The target is a VRR-NUC domain-containing protein from Hyphomicrobiales, or possibly one domain of it. The site lies near its C-terminus, where a β-strand is flanked by helices and loops.

Target sequence: MERTKETDIQRAICDYLALKGYFFWRQNTGGMFREGRYFSLPKYSMRGIPDIILIKGGRFIGIEVKNKTGKLSPHQADFARECVKNGGDYIVAKSIDDVQAAGL

Starting minibinder sequence: QEEEDFSGFRFFIAGAPFKLEKAGVTLSVDKDGILIVRDKDGNILAMFSKATIEELYRKGKKYAKTEDEKRGLKVVKKILKKIEAVQ

Here is the predicted structure of the unmutated complex.
Amino acid sequence: MERTKETDIQRAICDYLALKGYFFWRQNTGGMFREGRYFSLPKYSMRGIPDIILIKGGRFIGIEVKNKTGKLSPHQADFARECVKNGGDYIVAKSIDDVQAAGL
Amino acid sequence: QEEEDFSGFRFFIAGAPFKLEKAGVTLSVDKDGILIVRDKDGNILAMFSKATIEELYRKGKKYAKTEDEKRGLKVVKKILKKIEAVQ
């Protein structure tokens, strides 16, 4: 069976979140490109930031998108722990069903 | 800190902001008081803060009506007790 690309899954999840009227955005986690040069992330930038960030009822909710076989990286796991320790929530979604199962 | 396994449990709480419907998942509370939801293979599906679980319980107490919702509320209360026990 063919694997669905994470970008296709992310688009489907975003379309669903938009249809439901949630406040969310896609998070750019790459470096910055300027004047023909690629720069690393600035000081106090954080690795492992989820693909999608949603705020509901004053609560930060991170949504990491993975394909069928994808697993959290060490940086993503570290972010998830810090996020939740500080009152946020963290969801690993491989489909819209996973987002709905977390109560969205 | 990792003793109770709620595997195979599903619950709904009407009027609550969160539902947990997946069969075959396990729920555990880690040493930091975080609720961790895993699939049958041990992969993390979600992690929820104490504040989220407290809100779910508060709304469930106010709005739960069906027997399924009331059973779910009891599970949420058990989870909160486990969270409080590790803090």

Initially, the binder's fourth strand pairs with the target's backbone at Tyr90 and Val92, while its first helix meets the target's Arg59 and Asp89. Every swap is made in the binder and compared with the running best. All structures and outcomes come from computation, and none has been measured experimentally.

## Variant 1: L45K

L45K, in the fourth strand, is predicted to improve binding. Like leucine, lysine keeps the backbone hydrogen bond to the target's Val92, but its long, positive side chain adds a salt bridge to the target's Asp98. The binder's Lys19 also gains packing and a backbone hydrogen bond with the target's Ala101. The new charge pair plausibly contributes, and this variant becomes the running best.

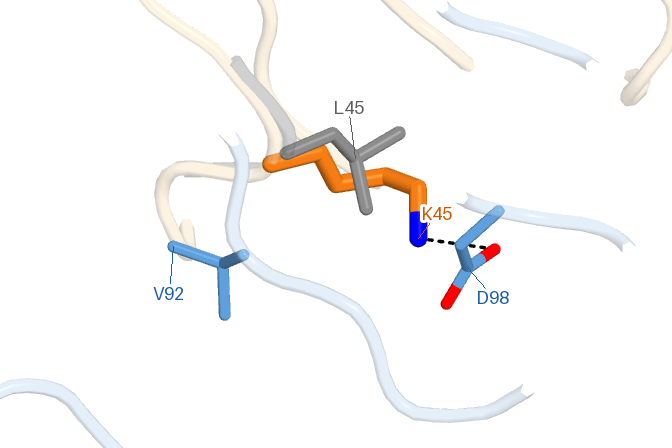
L45K with the target's Val92 and Asp98, showing the old side chain in gray, the new in orange and target residues in blue. Only one of the repeated predictions is pictured each time, with dashes for its possible hydrogen bonds; the description keeps to bonds found in a majority of the models.

## Variant 2: A51D

A51D, in the first helix, leaves predicted binding essentially unchanged. Alanine only grazes the target's Arg59, and aspartate merely brushes Arg59 and Gly87, forming no salt bridge despite its complementary charge. The pose shifts, and the binder loses Lys19's contacts and a hydrogen bond from Ser49 to the target's Asp89.

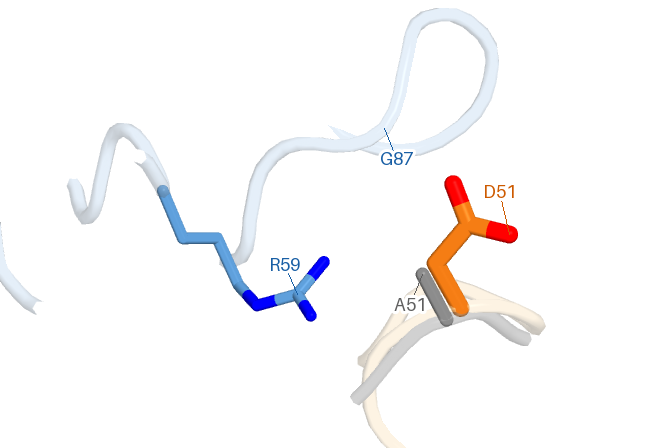
A51D with the target's Arg59 and Gly87.

## Variant 3: F18L

The loop swap F18L makes little difference to predicted binding. Phenylalanine packs against the target's Ala102, whereas the smaller leucine finds no lasting partner. The binder shifts and its Lys19 disengages, suggesting that these loop contacts are dispensable.

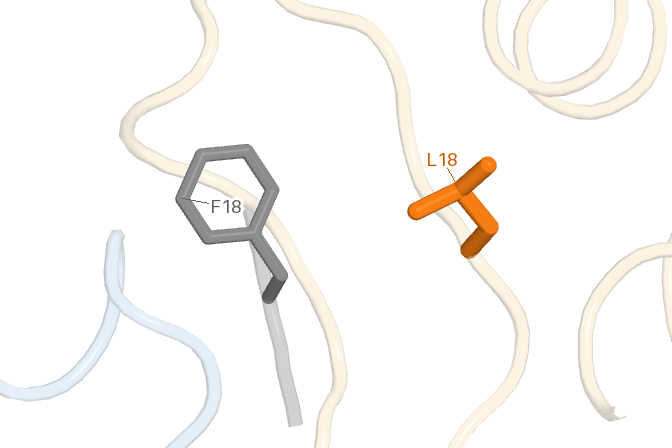
F18L, with the old binder overlaid on the new pose and no target residue near enough to draw.

## Variant 4: P17Q

Predicted binding holds steady with P17Q, in the same loop. Proline's backbone hydrogen-bonds to the target's Gly103. The more flexible glutamine loses this bond, and the binder's Lys19 again lets go, at no apparent cost.

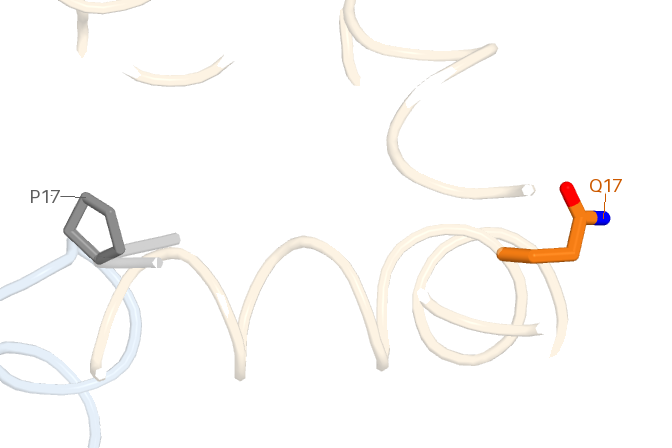
P17Q, with the old binder overlaid on the new pose and no target residue in range.

## Variant 5: A51K

A51K has no appreciable effect on predicted binding. Alanine's glancing contact with the target's Arg59 disappears, and lysine makes no stable replacement. Since either charge is tolerated, this helix position probably lies at the margin of the interface.

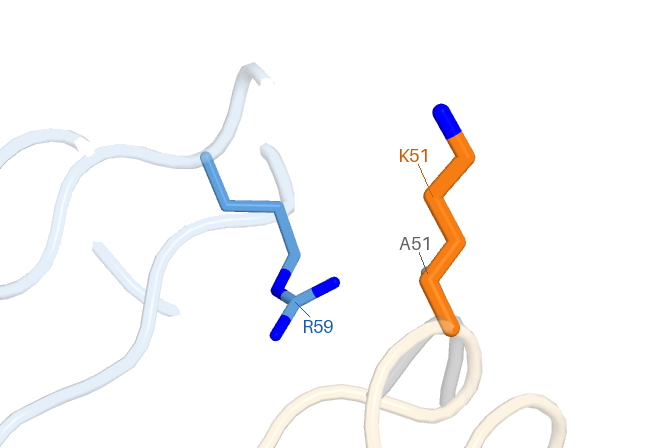
A51K with the target's Arg59.

## Variant 6: T52A

T52A, one step along the helix, is predicted to impair binding severely. Threonine packs against and hydrogen-bonds to the target's Arg59 and Asp89; alanine, smaller and without a hydroxyl, scarcely reaches them. The binder's Ser49 also loses hydrogen bonds to the target's Gly87 and Asp89, although its Phe18 gains packing on the target's Ala101. Threonine thus appears to organize a polar network, and it is retained.

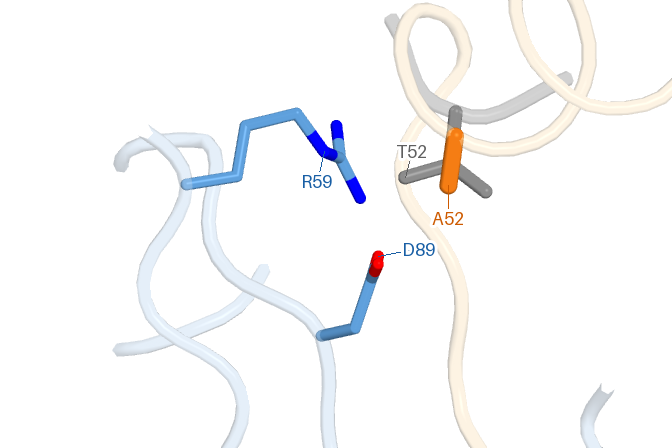
T52A with the target's Arg59 and Asp89.

## Variant 7: K19I

With the loop swap K19I, predicted binding stays about level. Isoleucine loses lysine's packing and backbone hydrogen bond with the target's Ala101. Elsewhere, the binder's Asp5 forms a salt bridge with the target's Lys56, which may offset any small loss.

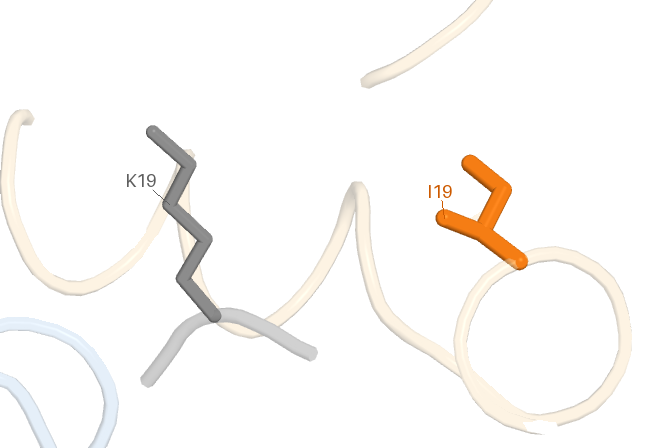
K19I, with the old binder overlaid on the new pose and no target residue near enough to draw.

## Variant 8: P17H

P17H is likewise neutral for predicted binding. Histidine, like glutamine, gives up proline's backbone bond to the target's Gly103, and the binder's Lys19 releases the target's Ala101. Neither replacement suggests that proline is needed.

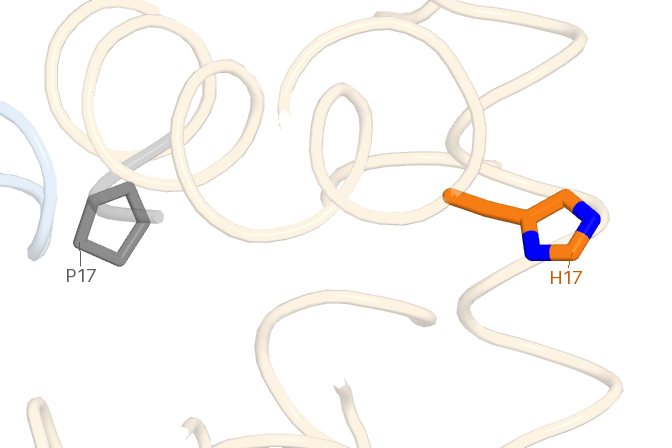
P17H, with the old binder overlaid on the new pose and no target residue in range.

## Variant 9: D30Q

D30Q, in the second strand, is predicted to impair binding. Aspartate forms a salt bridge with Arg81 on a target helix, whereas neutral glutamine makes no persistent contact. The negative charge seems to be what matters, and Asp30 stays.

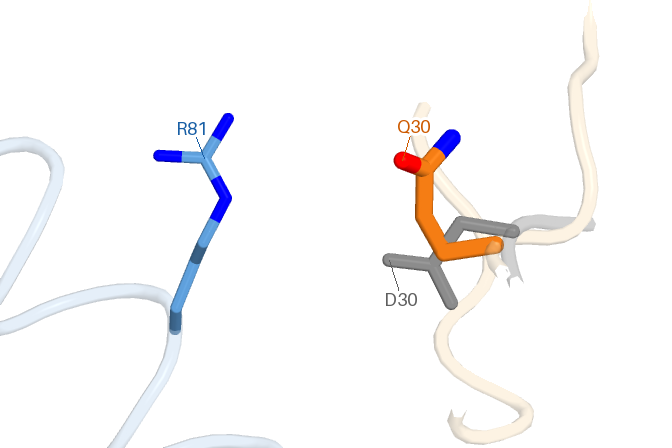
D30Q with the target's Arg81.

## Variant 10: M47R

A large impairment of binding is predicted for M47R, in the fourth strand. Methionine packs against the target's Ala80 while its backbone pairs with the target's Tyr90. With arginine, no reliable binding arrangement emerges, so its contacts cannot be interpreted. One possibility is that a bulky positive group is poorly accommodated against this nonpolar spot, next to the target's Arg81.

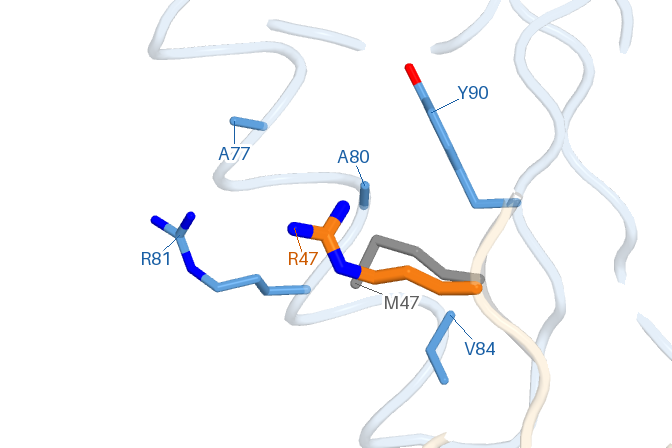
M47R with the target's Ala77, Ala80, Arg81, Val84 and Tyr90.

## Variant 11: A23S

Predicted binding is indifferent to A23S. Neither residue at this loop position engages the target consistently, so the added hydroxyl finds no partner there. The binder's Lys19 loses its packing and its Ser49 a hydrogen bond to the target's Asp89, without evident penalty.

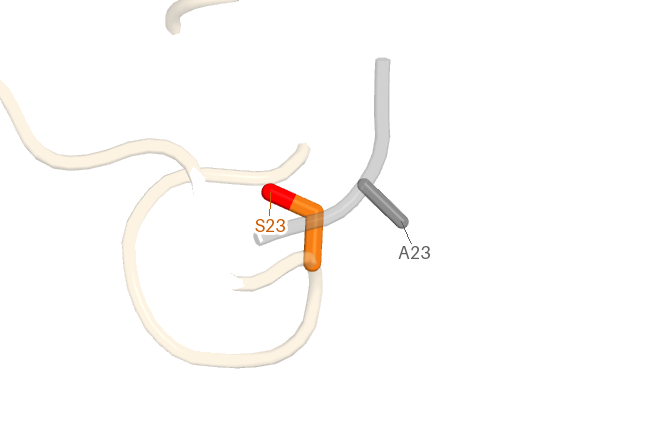
A23S, with no target residue near enough to draw.

## Variant 12: N43Q

N43Q, in the loop before the fourth strand, brings no real change in predicted binding. Asparagine just skims the target's Lys71, and the longer glutamine packs against it. Losses elsewhere may cancel this gain: the binder's Lys19 and Asp32 stop packing on the target's Ala101 and Lys85, respectively.

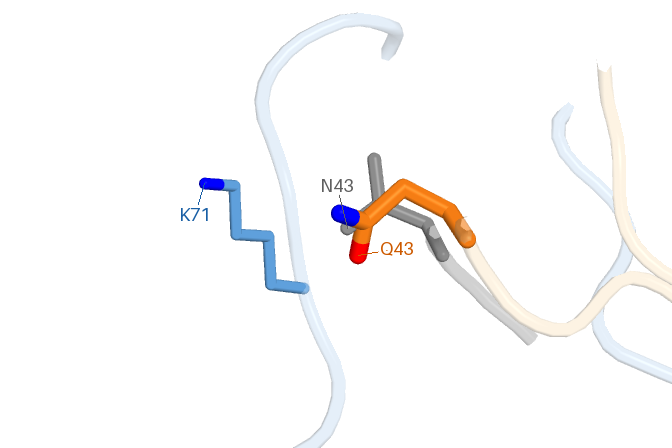
N43Q with the target's Lys71.

## Variant 13: K45W

K45W is predicted to improve binding. The strand's bond to the target's Val92 survives, while lysine's salt bridge gives way to broad packing against the target's Asp98, Ala101 and Ala102, with a hydrogen bond to Asp98's backbone. Small alanines plausibly leave room on this helix for the flat indole ring.

The binder's loop also rearranges: Leu20 packs on the target's Ala102, and Glu21 and Lys22 engage its Ala101 in place of Lys19. The binder's Phe48 leaves Ala102. This variant becomes the running best.

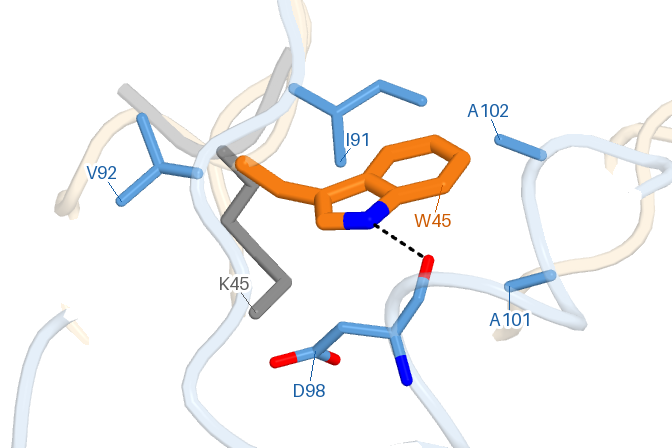
K45W with the target's Ile91, Val92, Asp98, Ala101 and Ala102.

## Variant 14: I34W

In the third strand, I34W is predicted to impair binding. Isoleucine packs against the target's Arg81, Val84 and Lys85, but tryptophan keeps only Val84 and Lys85. The binder's Met47 gains contact with Val84, while its Leu20 leaves the target's Ala102. This surface apparently suits a compact branched side chain better than a large ring, so Ile34 remains.

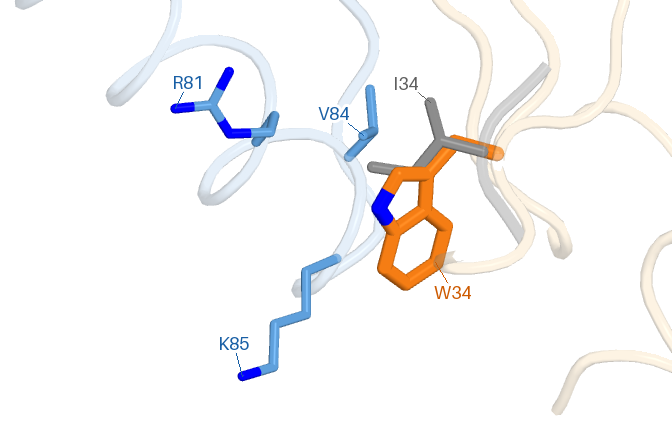
I34W with the target's Arg81, Val84 and Lys85.

## Variant 15: S7I

S7I, in a loop near the N-terminus, leaves predicted binding much as it was. Neither serine nor isoleucine holds onto the target. The binder's Leu20 and Glu21 lose their contacts, again suggesting that their loop is adaptable.

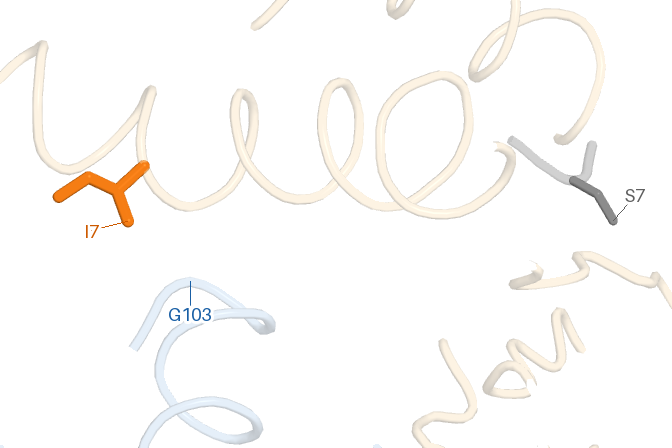
S7I with the target's Gly103, the old binder overlaid on the new pose.

## Variant 16: N43Y

No clear change in predicted binding follows N43Y. In the running best, asparagine now hydrogen-bonds to the target's Lys71; tyrosine instead packs against Lys71 and Thr69. As with glutamine, extra packing on this target loop offers no net advantage.

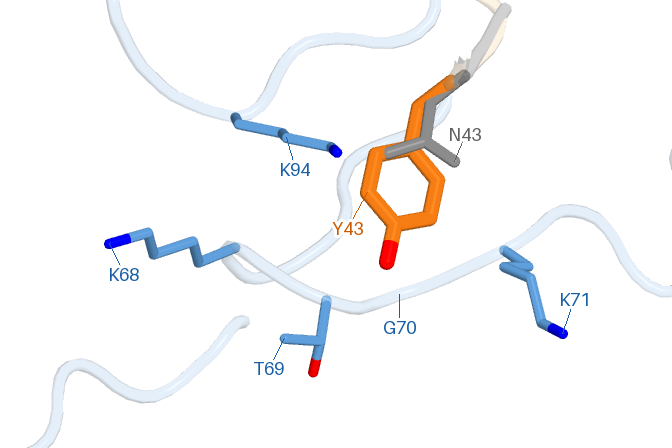
N43Y with the target's Lys68, Thr69, Gly70, Lys71 and Lys94.

## Variant 17: W45A

W45A is predicted to impair binding. Alanine preserves the backbone bond to the target's Val92 but loses the indole's contacts with Asp98, Ala101 and Ala102. The binder's Leu20 and Glu21 disengage, and its Lys22 loses a salt bridge to the target's Asp98. New packing by the binder's Ile44 and Phe48 does not compensate. Strand pairing persists with every residue tried here, so the side chain probably accounts for the differences.

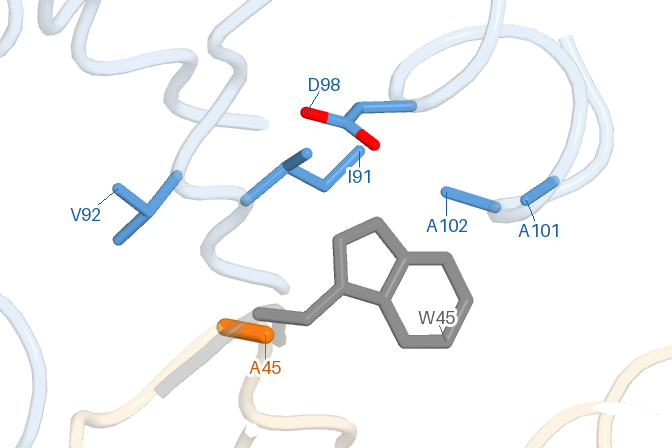
W45A with the target's Ile91, Val92, Asp98, Ala101 and Ala102.

## What the target asks of a binder

The best design overall is variant 13, which differs from the start only by L45W, reached through lysine. Its interface is modelled with confidence, and its predicted binding is greatly improved.

Final sequence: QEEEDFSGFRFFIAGAPFKLEKAGVTLSVDKDGILIVRDKDGNIWAMFSKATIEELYRKGKKYAKTEDEKRGLKVVKKILKKIEAVQ

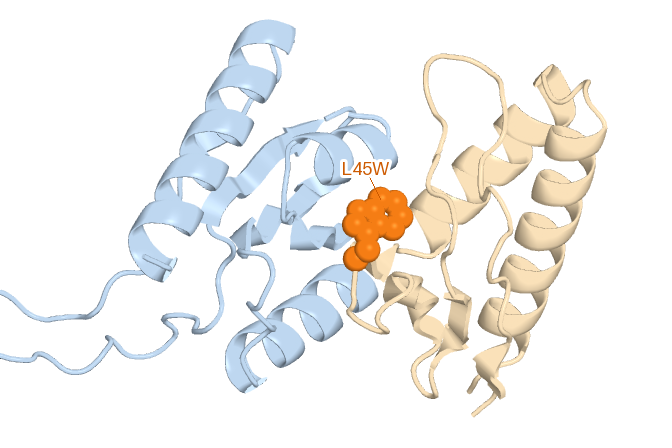
The final complex, with the target in pale blue, the binder in pale orange and the altered side chain as orange spheres.

The predictions favor a binder strand paired with the target's Tyr90 and Val92, supported by well-matched side chains. Binder position 45 does best with tryptophan, covering the target's Asp98, Ala101 and Ala102, and position 47 with nonpolar methionine against the target's Ala80. Facing the target's Arg81, the binder benefits from a negative charge at 30 and compact isoleucine at 34. Its threonine at 52 supplies packing and hydrogen bonding at the target's Asp89.

The predictions most strongly disfavor arginine at binder position 47 and alanine at 52, and also argue against glutamine at 30, tryptophan at 34 and trimming 45 to alanine. Positions 7, 17 to 19, 23, 43 and 51 tolerate the swaps tried, but none of those swaps improves predicted binding.